The target was a DUF4399 domain-containing protein from Zetaproteobacteria.

Target sequence: MNIQESLSRVALIAVIFGLTACSEPKAPPHVSIVQPADGATVGQRFKVVMAVEGMKVRKAGEIVNGTGHFDLIVDGSAAPMGEVIFKDHQHLHYKDGQSEATLHLYPGKHSLTLQFANGLEKSYGQSLSHTISVTVK

Starting minibinder sequence: SKVSDAELDALAEEVRRDPNAKYTFVENGADFDDDDDDDDDDNYTTRGLYVELGGRSYFFSAKRPRAQ

Predicted structure:
Amino acid sequence: MNIQESLSRVALIAVIFGLTACSEPKAPPHVSIVQPADGATVGQRFKVVMAVEGMKVRKAGEIVNGTGHFDLIVDGSAAPMGEVIFKDHQHLHYKDGQSEATLHLYPGKHSLTLQFANGLEKSYGQSLSHTISVTVK
Amino acid sequence: SKVSDAELDALAEEVRRDPNAKYTFVENGADFDDDDDDDDDDNYTTRGLYVELGGRSYFFSAKRPRAQ
Repeated sequence: MNIQESLSRVALIAVIFGLTACSEPKAPPHVSIVQPADGATVGQRFKVVMAVEGMKVRKAGEIVNGTGHFDLIVDGSAAPMGEVIFKDHQHLHYKDGQSEATLHLYPGKHSLTLQFANGLEKSYGQSLSHTISVTVK
Repeated sequence: SKVSDAELDALAEEVRRDPNAKYTFVENGADFDDDDDDDDDDNYTTRGLYVELGGRSYFFSAKRPRAQ
């Protein structure tokens, strides 16, 4: 029975070296606010889901290459590369590696900027940030 | 100003009902105050309520044991 042998050898080699993504260009890292959607209307209490691609989430405390944590900036803009991000009511640091949060904001239009930061709270800059608008009722 | 967890919840509810209050309340482990105390250990997180009302700013915080 030769069908199984020929399919196994040729297909496995082709799948491993020809069909896997082993030769794809490396995409730049990025972050995104997965929830809520840009332009969403939300209540005064709402969940924020944050994600990163091409980097790993790690709690703050030390710099480890290719890692960071999420900061959420309310009614502000992305922090410049290498700057230490303030701690205040507008700059929320999820330094334990949280990727979900519950926010309570007063009614009105607000911006939310997700900013990735290294283990010493230094910003990875605008290339690792994402801004959405929400309307809080 | 540091308050109990229950007092913070009550303040947040009261502030939420005030149409003149501009507030931010954070429950889930975010670090957002400049507390100089070294009491931010691994067993506790801080919750905080920031309020602008009547041209004044108020800040209230409470500690909560971390969830397992």

All structures and binding effects described here were computed rather than measured, and they may be mistaken.

The first mutant, with binder substitutions K22→F and A30→V, was predicted to bind less tightly than the parent sequence (the best design so far, at this point the starting one). Binder K22, on the first strand, had packed against target Y106, and the loop residue A30 against target Y94. The mutant had no reliable modelled pose, so neither the loss of charge nor the added bulk could be singled out.

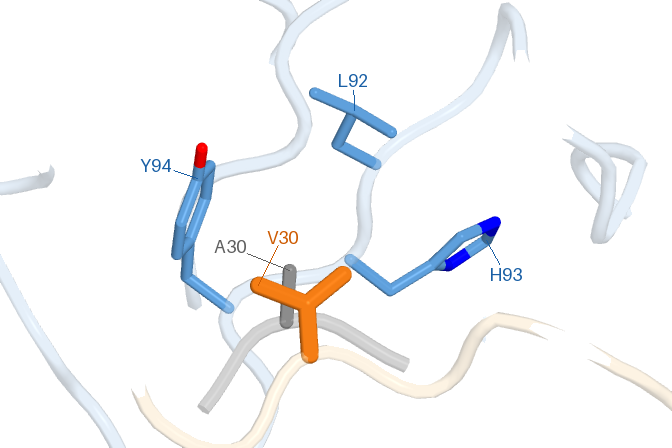
Binder A30→V near target L92, H93 and Y94, with the old side chain in gray, the new one in orange and target residues in blue. The close-ups each come from a single predicted structure, whose polar contacts are dashed; the text counts only contacts that most of the models share.

The predicted affinity conferred by K22→L with N28→S trailed that of the parent sequence. Leucine replaced the lysine lying against target Y106, while serine shortened a loop residue that only grazed target Y94, Q98 and T102. The binding mode was again uncertain, and the decline could not be traced to a particular contact.

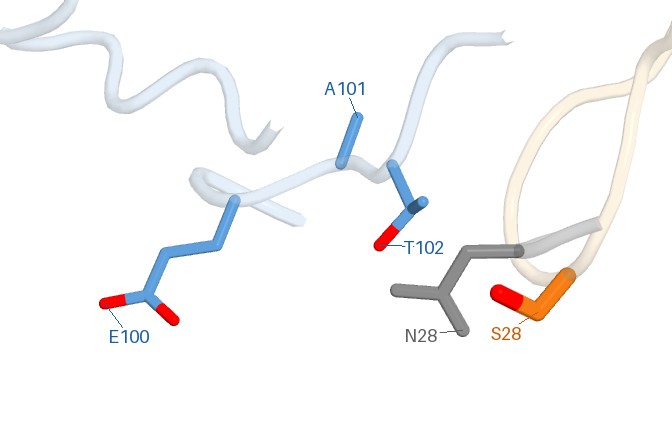
Binder N28→S near target E100, A101 and T102.

When K22→F was combined with G29→F, recognition of the target was expected to deteriorate sharply. The backbone of binder G29 had hydrogen-bonded to target Q98. Glycine permits loop conformations that phenylalanine does not, which may explain why this pair fared worse than K22→F with A30→V, although no dependable structure was available to confirm it.

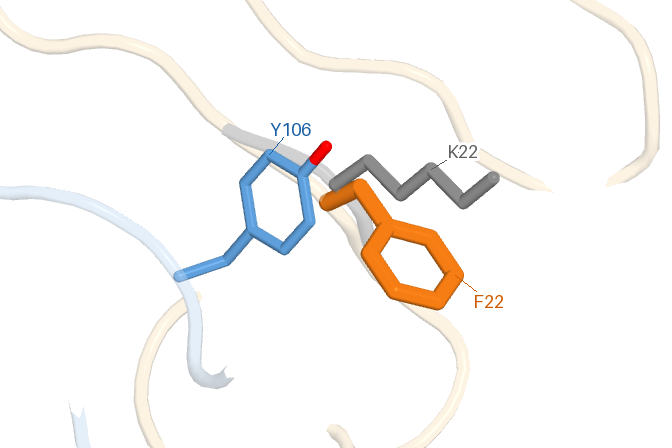
Binder K22→F beside target Y106, with the mutant laid onto the parent's pose.

In silico, the affinity of the T24→I, D33→A mutant improved over the parent sequence. On the binder's first strand, T24 had packed against target L105 alone, whereas isoleucine also reached V74 and H89. Isoleucine keeps threonine's strand-friendly branching but is larger and nonpolar, which suits this largely hydrophobic patch. Loop position 33 only skimmed target K87 before and after, making I24 the likelier contributor, though it was not tested alone. Both substitutions were carried forward.

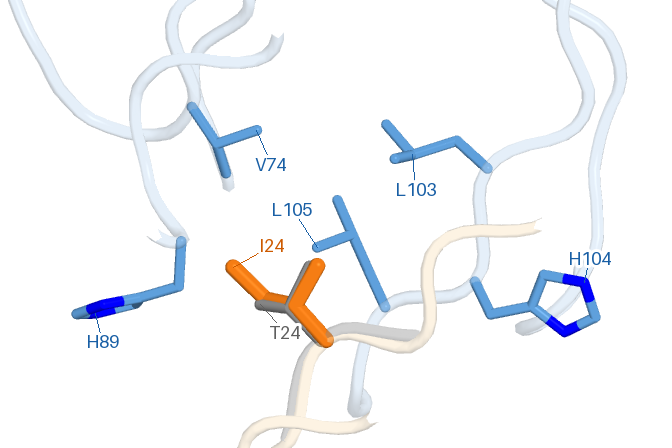
Binder T24→I among target V74, H89, L103, H104 and L105.

Together, N28→D and D31→N made predicted binding stronger. In the parent's binding loop, N28 had no consistent contact, but aspartate packed against target A101 and T102 and hydrogen-bonded to both the backbone and side chain of T102. Asparagine at binder position 31 kept the backbone hydrogen bond to target H93 and the packing on K95, but gave up the salt bridge and packing with K87. The new bonds at T102 plausibly outweighed that loss, and the mutant became the parent sequence.

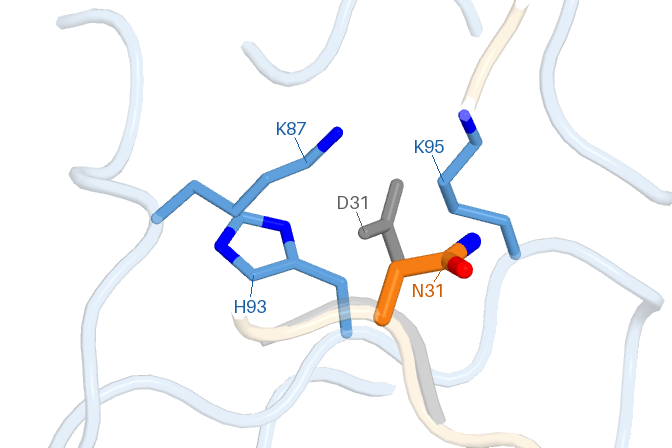
Binder D31→N near target K87, H93 and K95.

The mutant carrying A21→V and Y23→H was likely, by prediction, a far looser binder than the parent sequence. Binder A21 lay at the fringe of target Y106. Y23, by contrast, hydrogen-bonded to target Q44, packed against H104, L105 and Y106, and paired its backbone with Y106. The mutant could not be placed with confidence, but the shorter, more polar histidine probably could not do all that tyrosine had done.

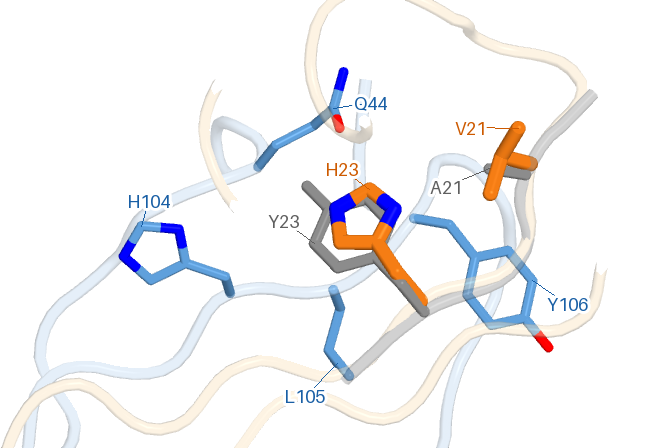
Binder Y23→H and A21→V near target Q44, H104, L105 and Y106.

The computed affinity conferred by K22→E with I24→F fell far below that of the parent sequence. Glutamate reversed the charge beside target Y106, and phenylalanine put a rigid ring where isoleucine had fitted among target V74, H89 and L105. Either could have disturbed the binder's first strand, and no credible pose emerged to distinguish them.

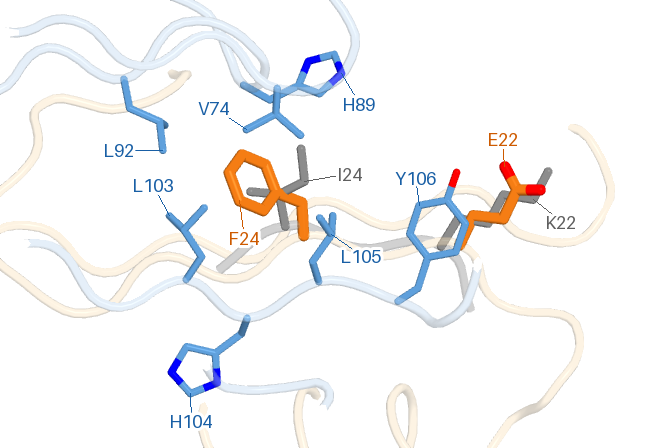
Binder I24→F and K22→E near target V74, H89, L105 and Y106.

With K22→Y and N31→H, recognition of the target was expected to remain about the same. Tyrosine packed on target Y106 as lysine had, so a positive charge appeared dispensable there. Histidine kept the backbone bond to target H93 and packed against K87 as well as K95. The backbone of binder D28 also bonded to target Q98, and binder A30 met target L92. These additions brought no clear benefit, and the parent sequence was retained.

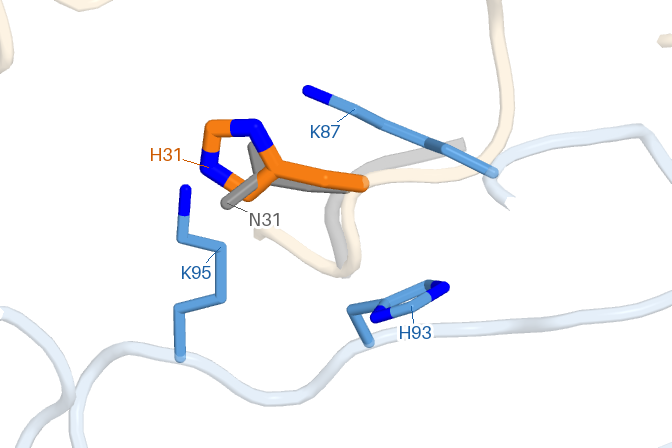
Binder N31→H near target K87, H93 and K95.

In silico, the affinity of the I24→Y, E27→R mutant declined steeply. Binder E27, in the loop after the first strand, had formed a salt bridge with target R45 and had packed against and hydrogen-bonded to H104. Arginine would set a positive charge against R45, while tyrosine might crowd the space that I24 had filled. Both explanations were inferences, since the mutant's position on the target was unresolved.

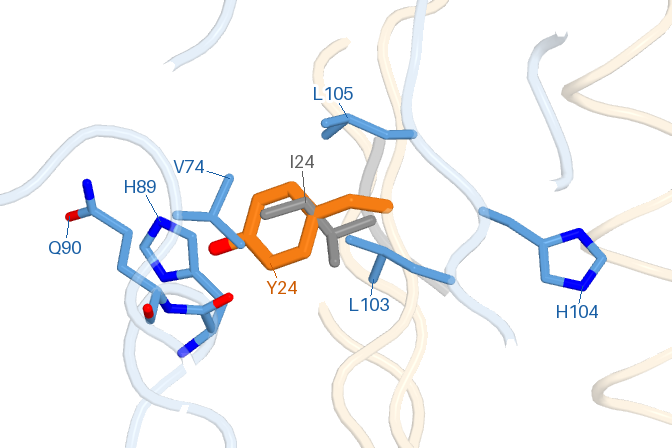
Binder I24→Y near target V74, H89 and L105, with the mutant laid onto the parent's pose.

Y23→V together with Y50→E made predicted binding much weaker. Valine suits a strand but has neither the hydroxyl nor the reach that Y23 had used at target Q44 and H104 to Y106. On the binder's second strand, glutamate removed the ring that had rested on target H89. No trustworthy complex was obtained, and the cost could not be divided between the tyrosines.

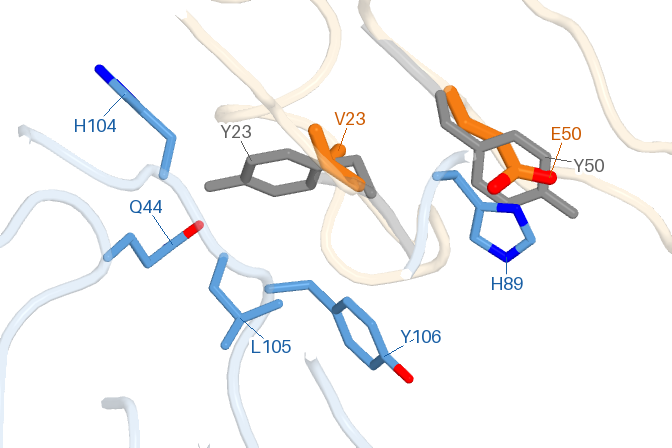
Binder Y23→V and Y50→E near target Q44, H89 and H104 to Y106, with the mutant laid onto the parent's pose.

The Y23→R, E27→Q mutant was predicted to bind far more loosely than the parent sequence, and its pose was indeterminate. Arginine is long, but it would replace the aromatic ring against target H104, L105 and Y106 with a flexible, charged chain. Glutamine preserves glutamate's shape and can hydrogen-bond, yet cannot form the salt bridge with target R45.

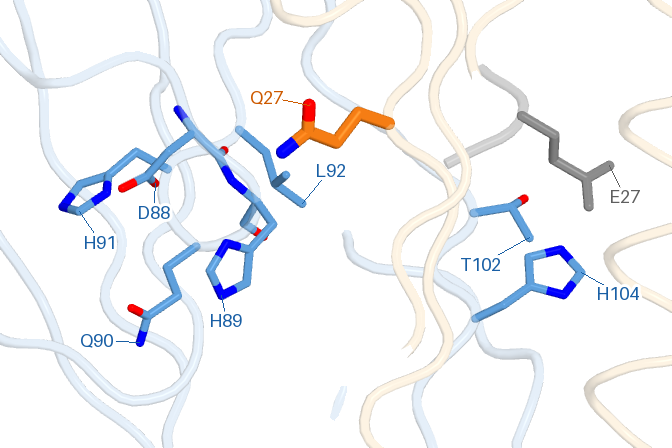
Binder E27→Q with target H91, L92, T102 and H104, the mutant laid onto the parent's pose.

The modelled affinity conferred by I24→E with F32→L trailed that of the parent sequence by a wide margin. Binder F32, a loop residue, had packed against target D88, H89 and L92, and leucine at least kept its nonpolar character. Glutamate, however, introduced a charge where I24 had met target V74 and L105. The cost of burying that charge seemed the likelier cause, though no convincing pose supported either account.

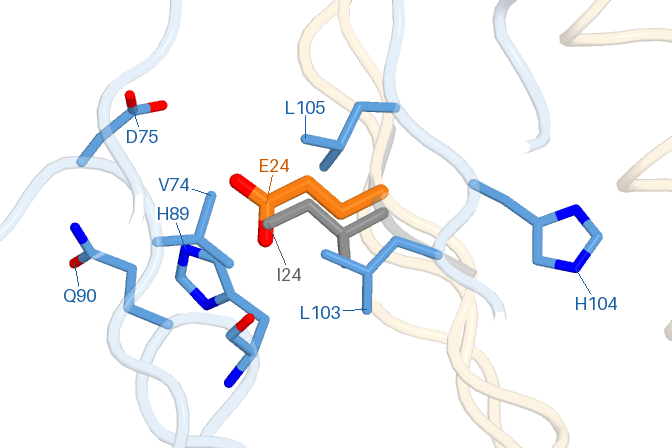
Binder I24→E near target V74, D75, H89 and L105.

When V26→A and N31→D were made, recognition of the target was expected to improve. The restored aspartate formed salt bridges with target K87 and K95 and kept its backbone bond to H93, consistent with an acid suiting this pair of lysines. Alanine at loop position 26 lost valine's packing on target L92 and only brushed Y94 and T102, but binder A30 now packed on L92. Binder D28 lost contact with target A101, and binder R16 came close to the like-charged target R45. Neither substitution was isolated, and both entered the parent sequence.

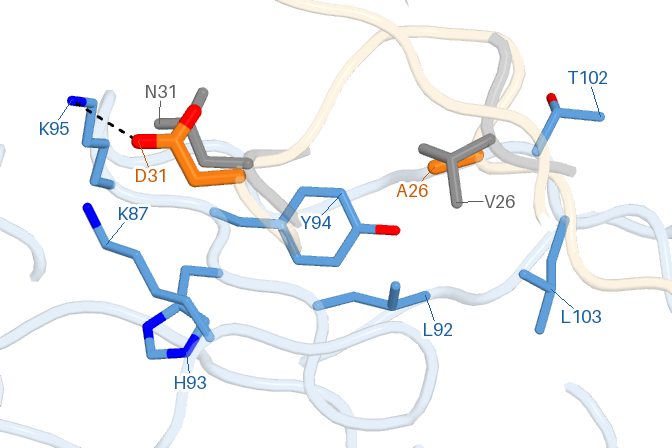
Binder N31→D and V26→A near target K87, L92, H93, Y94 and K95.

In silico, the affinity of the F25→L, D36→Y mutant was on par with the parent sequence. Leucine reproduced the packing and backbone hydrogen bonding of binder F25 with target H104, suggesting that this strand position did not require a ring. Loop position 36 made no lasting contact in either form. Elsewhere, binder E27 lost its salt bridge to target R45 but packed on H104, and binder R16 no longer crowded R45. Binder D28 gained a backbone bond to target Q98, while A30 left target L92. These shifts may have cancelled out, and the mutant was not adopted.

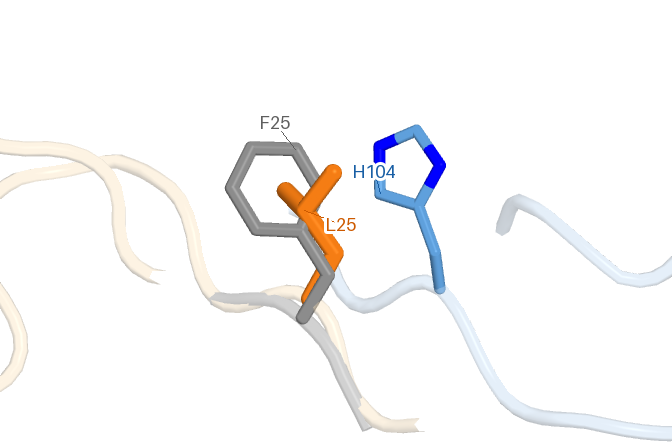
Binder F25→L beside target H104.

Y23→A with D28→M made computed binding far weaker. Alanine removed nearly all of the side chain that had spanned target Q44 and H104 to Y106, and methionine could not replace the hydrogen bonds from binder D28 to target T102. No well-defined complex was predicted, perhaps because the strand and the loop each lost an anchor.

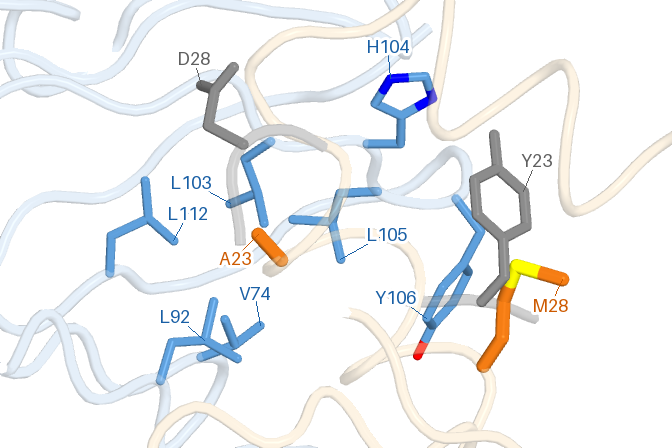
Binder Y23→A and D28→M with target V74, L92 and L103 to Y106, the mutant laid onto the parent's pose.

The mutant carrying L8→V and F32→M was predicted to bind more tightly than the parent sequence. Binder position 8, in the first helix, had no persistent target contact with either side chain. Methionine kept the packing on target H89 and L92 but lost the packing on D88 and the backbone hydrogen bonds to D88 and H89. Its flexibility may have eased the fit, but the contacts did not explain the gain. Both substitutions were kept.

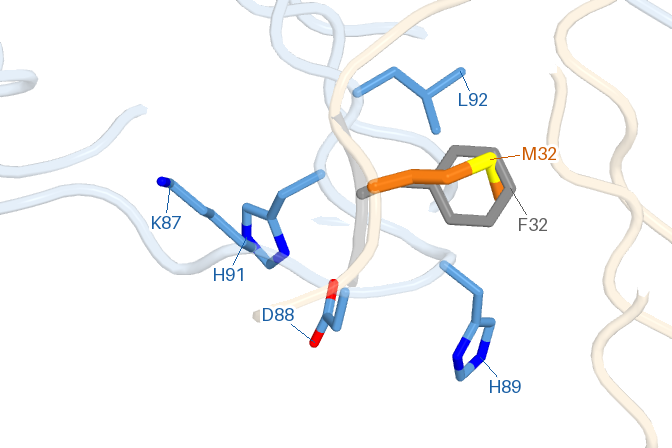
Binder F32→M near target K87, D88, H89, H91 and L92.

The predicted affinity conferred by K22→R with M32→A roughly equalled that of the parent sequence. Arginine packed on target Y106 and added a hydrogen bond to it, while alanine still touched target L92 but no longer reached H89. Binder I24 also lost its packing on target L105, D28 its side-chain bond with target T102, and D31 its packing on target K87. The new bond may have offset these losses, and the parent sequence stood.

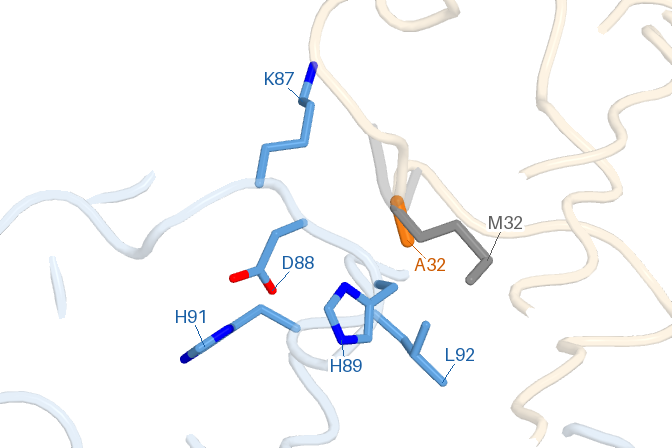
Binder M32→A near target K87, D88, H89, H91 and L92.

With Y23→N and A30→S, recognition of the target was expected to deteriorate severely. Asparagine can hydrogen-bond but offers little of tyrosine's reach or packing surface. Serine added a hydroxyl where binder A30 had lain against target L92 and Y94. The binding mode was unclear, but the result matched those of the other mutants lacking Y23.

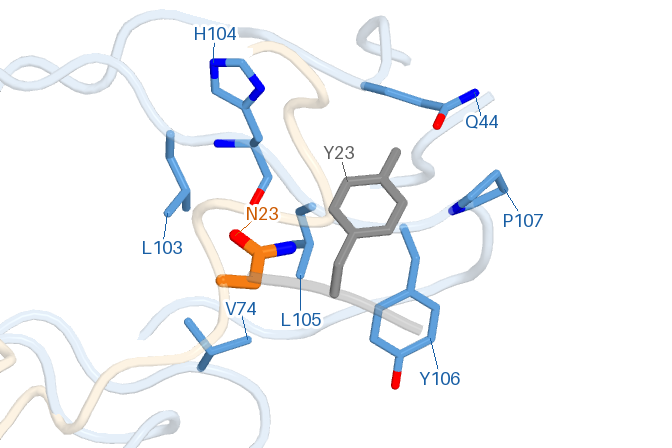
Binder Y23→N near target Q44 and H104 to P107, with the mutant laid onto the parent's pose.

In silico, the affinity of the A12→Q, E27→K mutant dropped far below that of the parent sequence. Binder A12, in the helix, had made only glancing contact with target H104. E27 had formed a salt bridge with target R45, hydrogen-bonded to H104, and packed and paired its backbone with T102. Repulsion between lysine and R45 was a plausible cause, although no reliable pose was found and a clash from the glutamine could not be excluded.

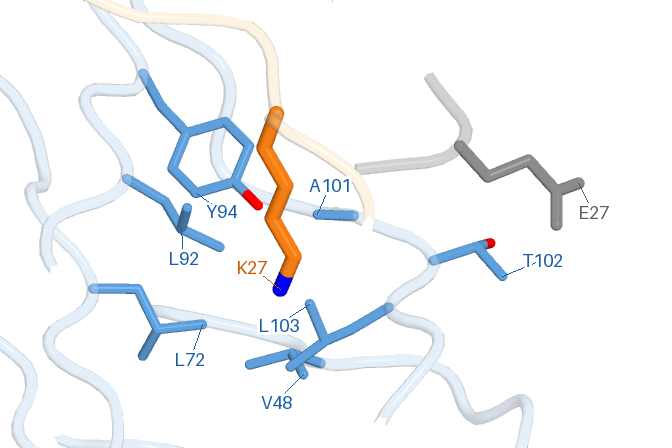
Binder E27→K with target L92, Y94, A101, T102 and L103, the mutant laid onto the parent's pose.

The best design overall carried L8→V, T24→I, V26→A, N28→D, F32→M and D33→A, with D31 restored. Its interface was modelled with confidence, and it was predicted to bind far better than the starting design.

Final minibinder sequence: SKVSDAEVDALAEEVRRDPNAKYIFAEDGADMADDDDDDDDDNYTTRGLYVELGGRSYFFSAKRPRAQ

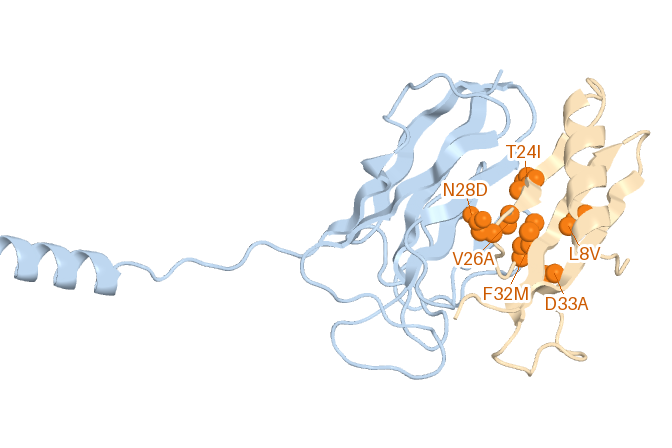
The final complex, with the target in pale blue, the binder in pale orange and side chains that differ from the start as orange spheres.

The predictions favored a binder whose first strand and following loop paired their backbone with target T102, H104 and Y106. On that strand, they favored tyrosine at binder position 23, reaching target Q44 and covering H104 to Y106, and a branched, nonpolar isoleucine at 24 against target V74, H89 and L105. In the loop, they favored acids: E27 for target R45 and H104, D28 for T102, and D31 for K87 and K95. Small residues at binder positions 26 and 30 and methionine at 32 accompanied the best predicted binding around target H89, L92 and Y94. At the edges, binder Y50 lay on target H89 and binder R66 paired with target D96, though their value was not isolated.

There was some latitude at binder position 22 (lysine, arginine or tyrosine), 25 (phenylalanine or leucine) and 32 (where alanine was tolerated). The predictions argued against replacing Y23 or E27, placing a ring or an acid at 24, or adding bulk at G29. Because every mutant combined substitutions, these preferences remained inferences, best supported where different replacements at one position gave the same result.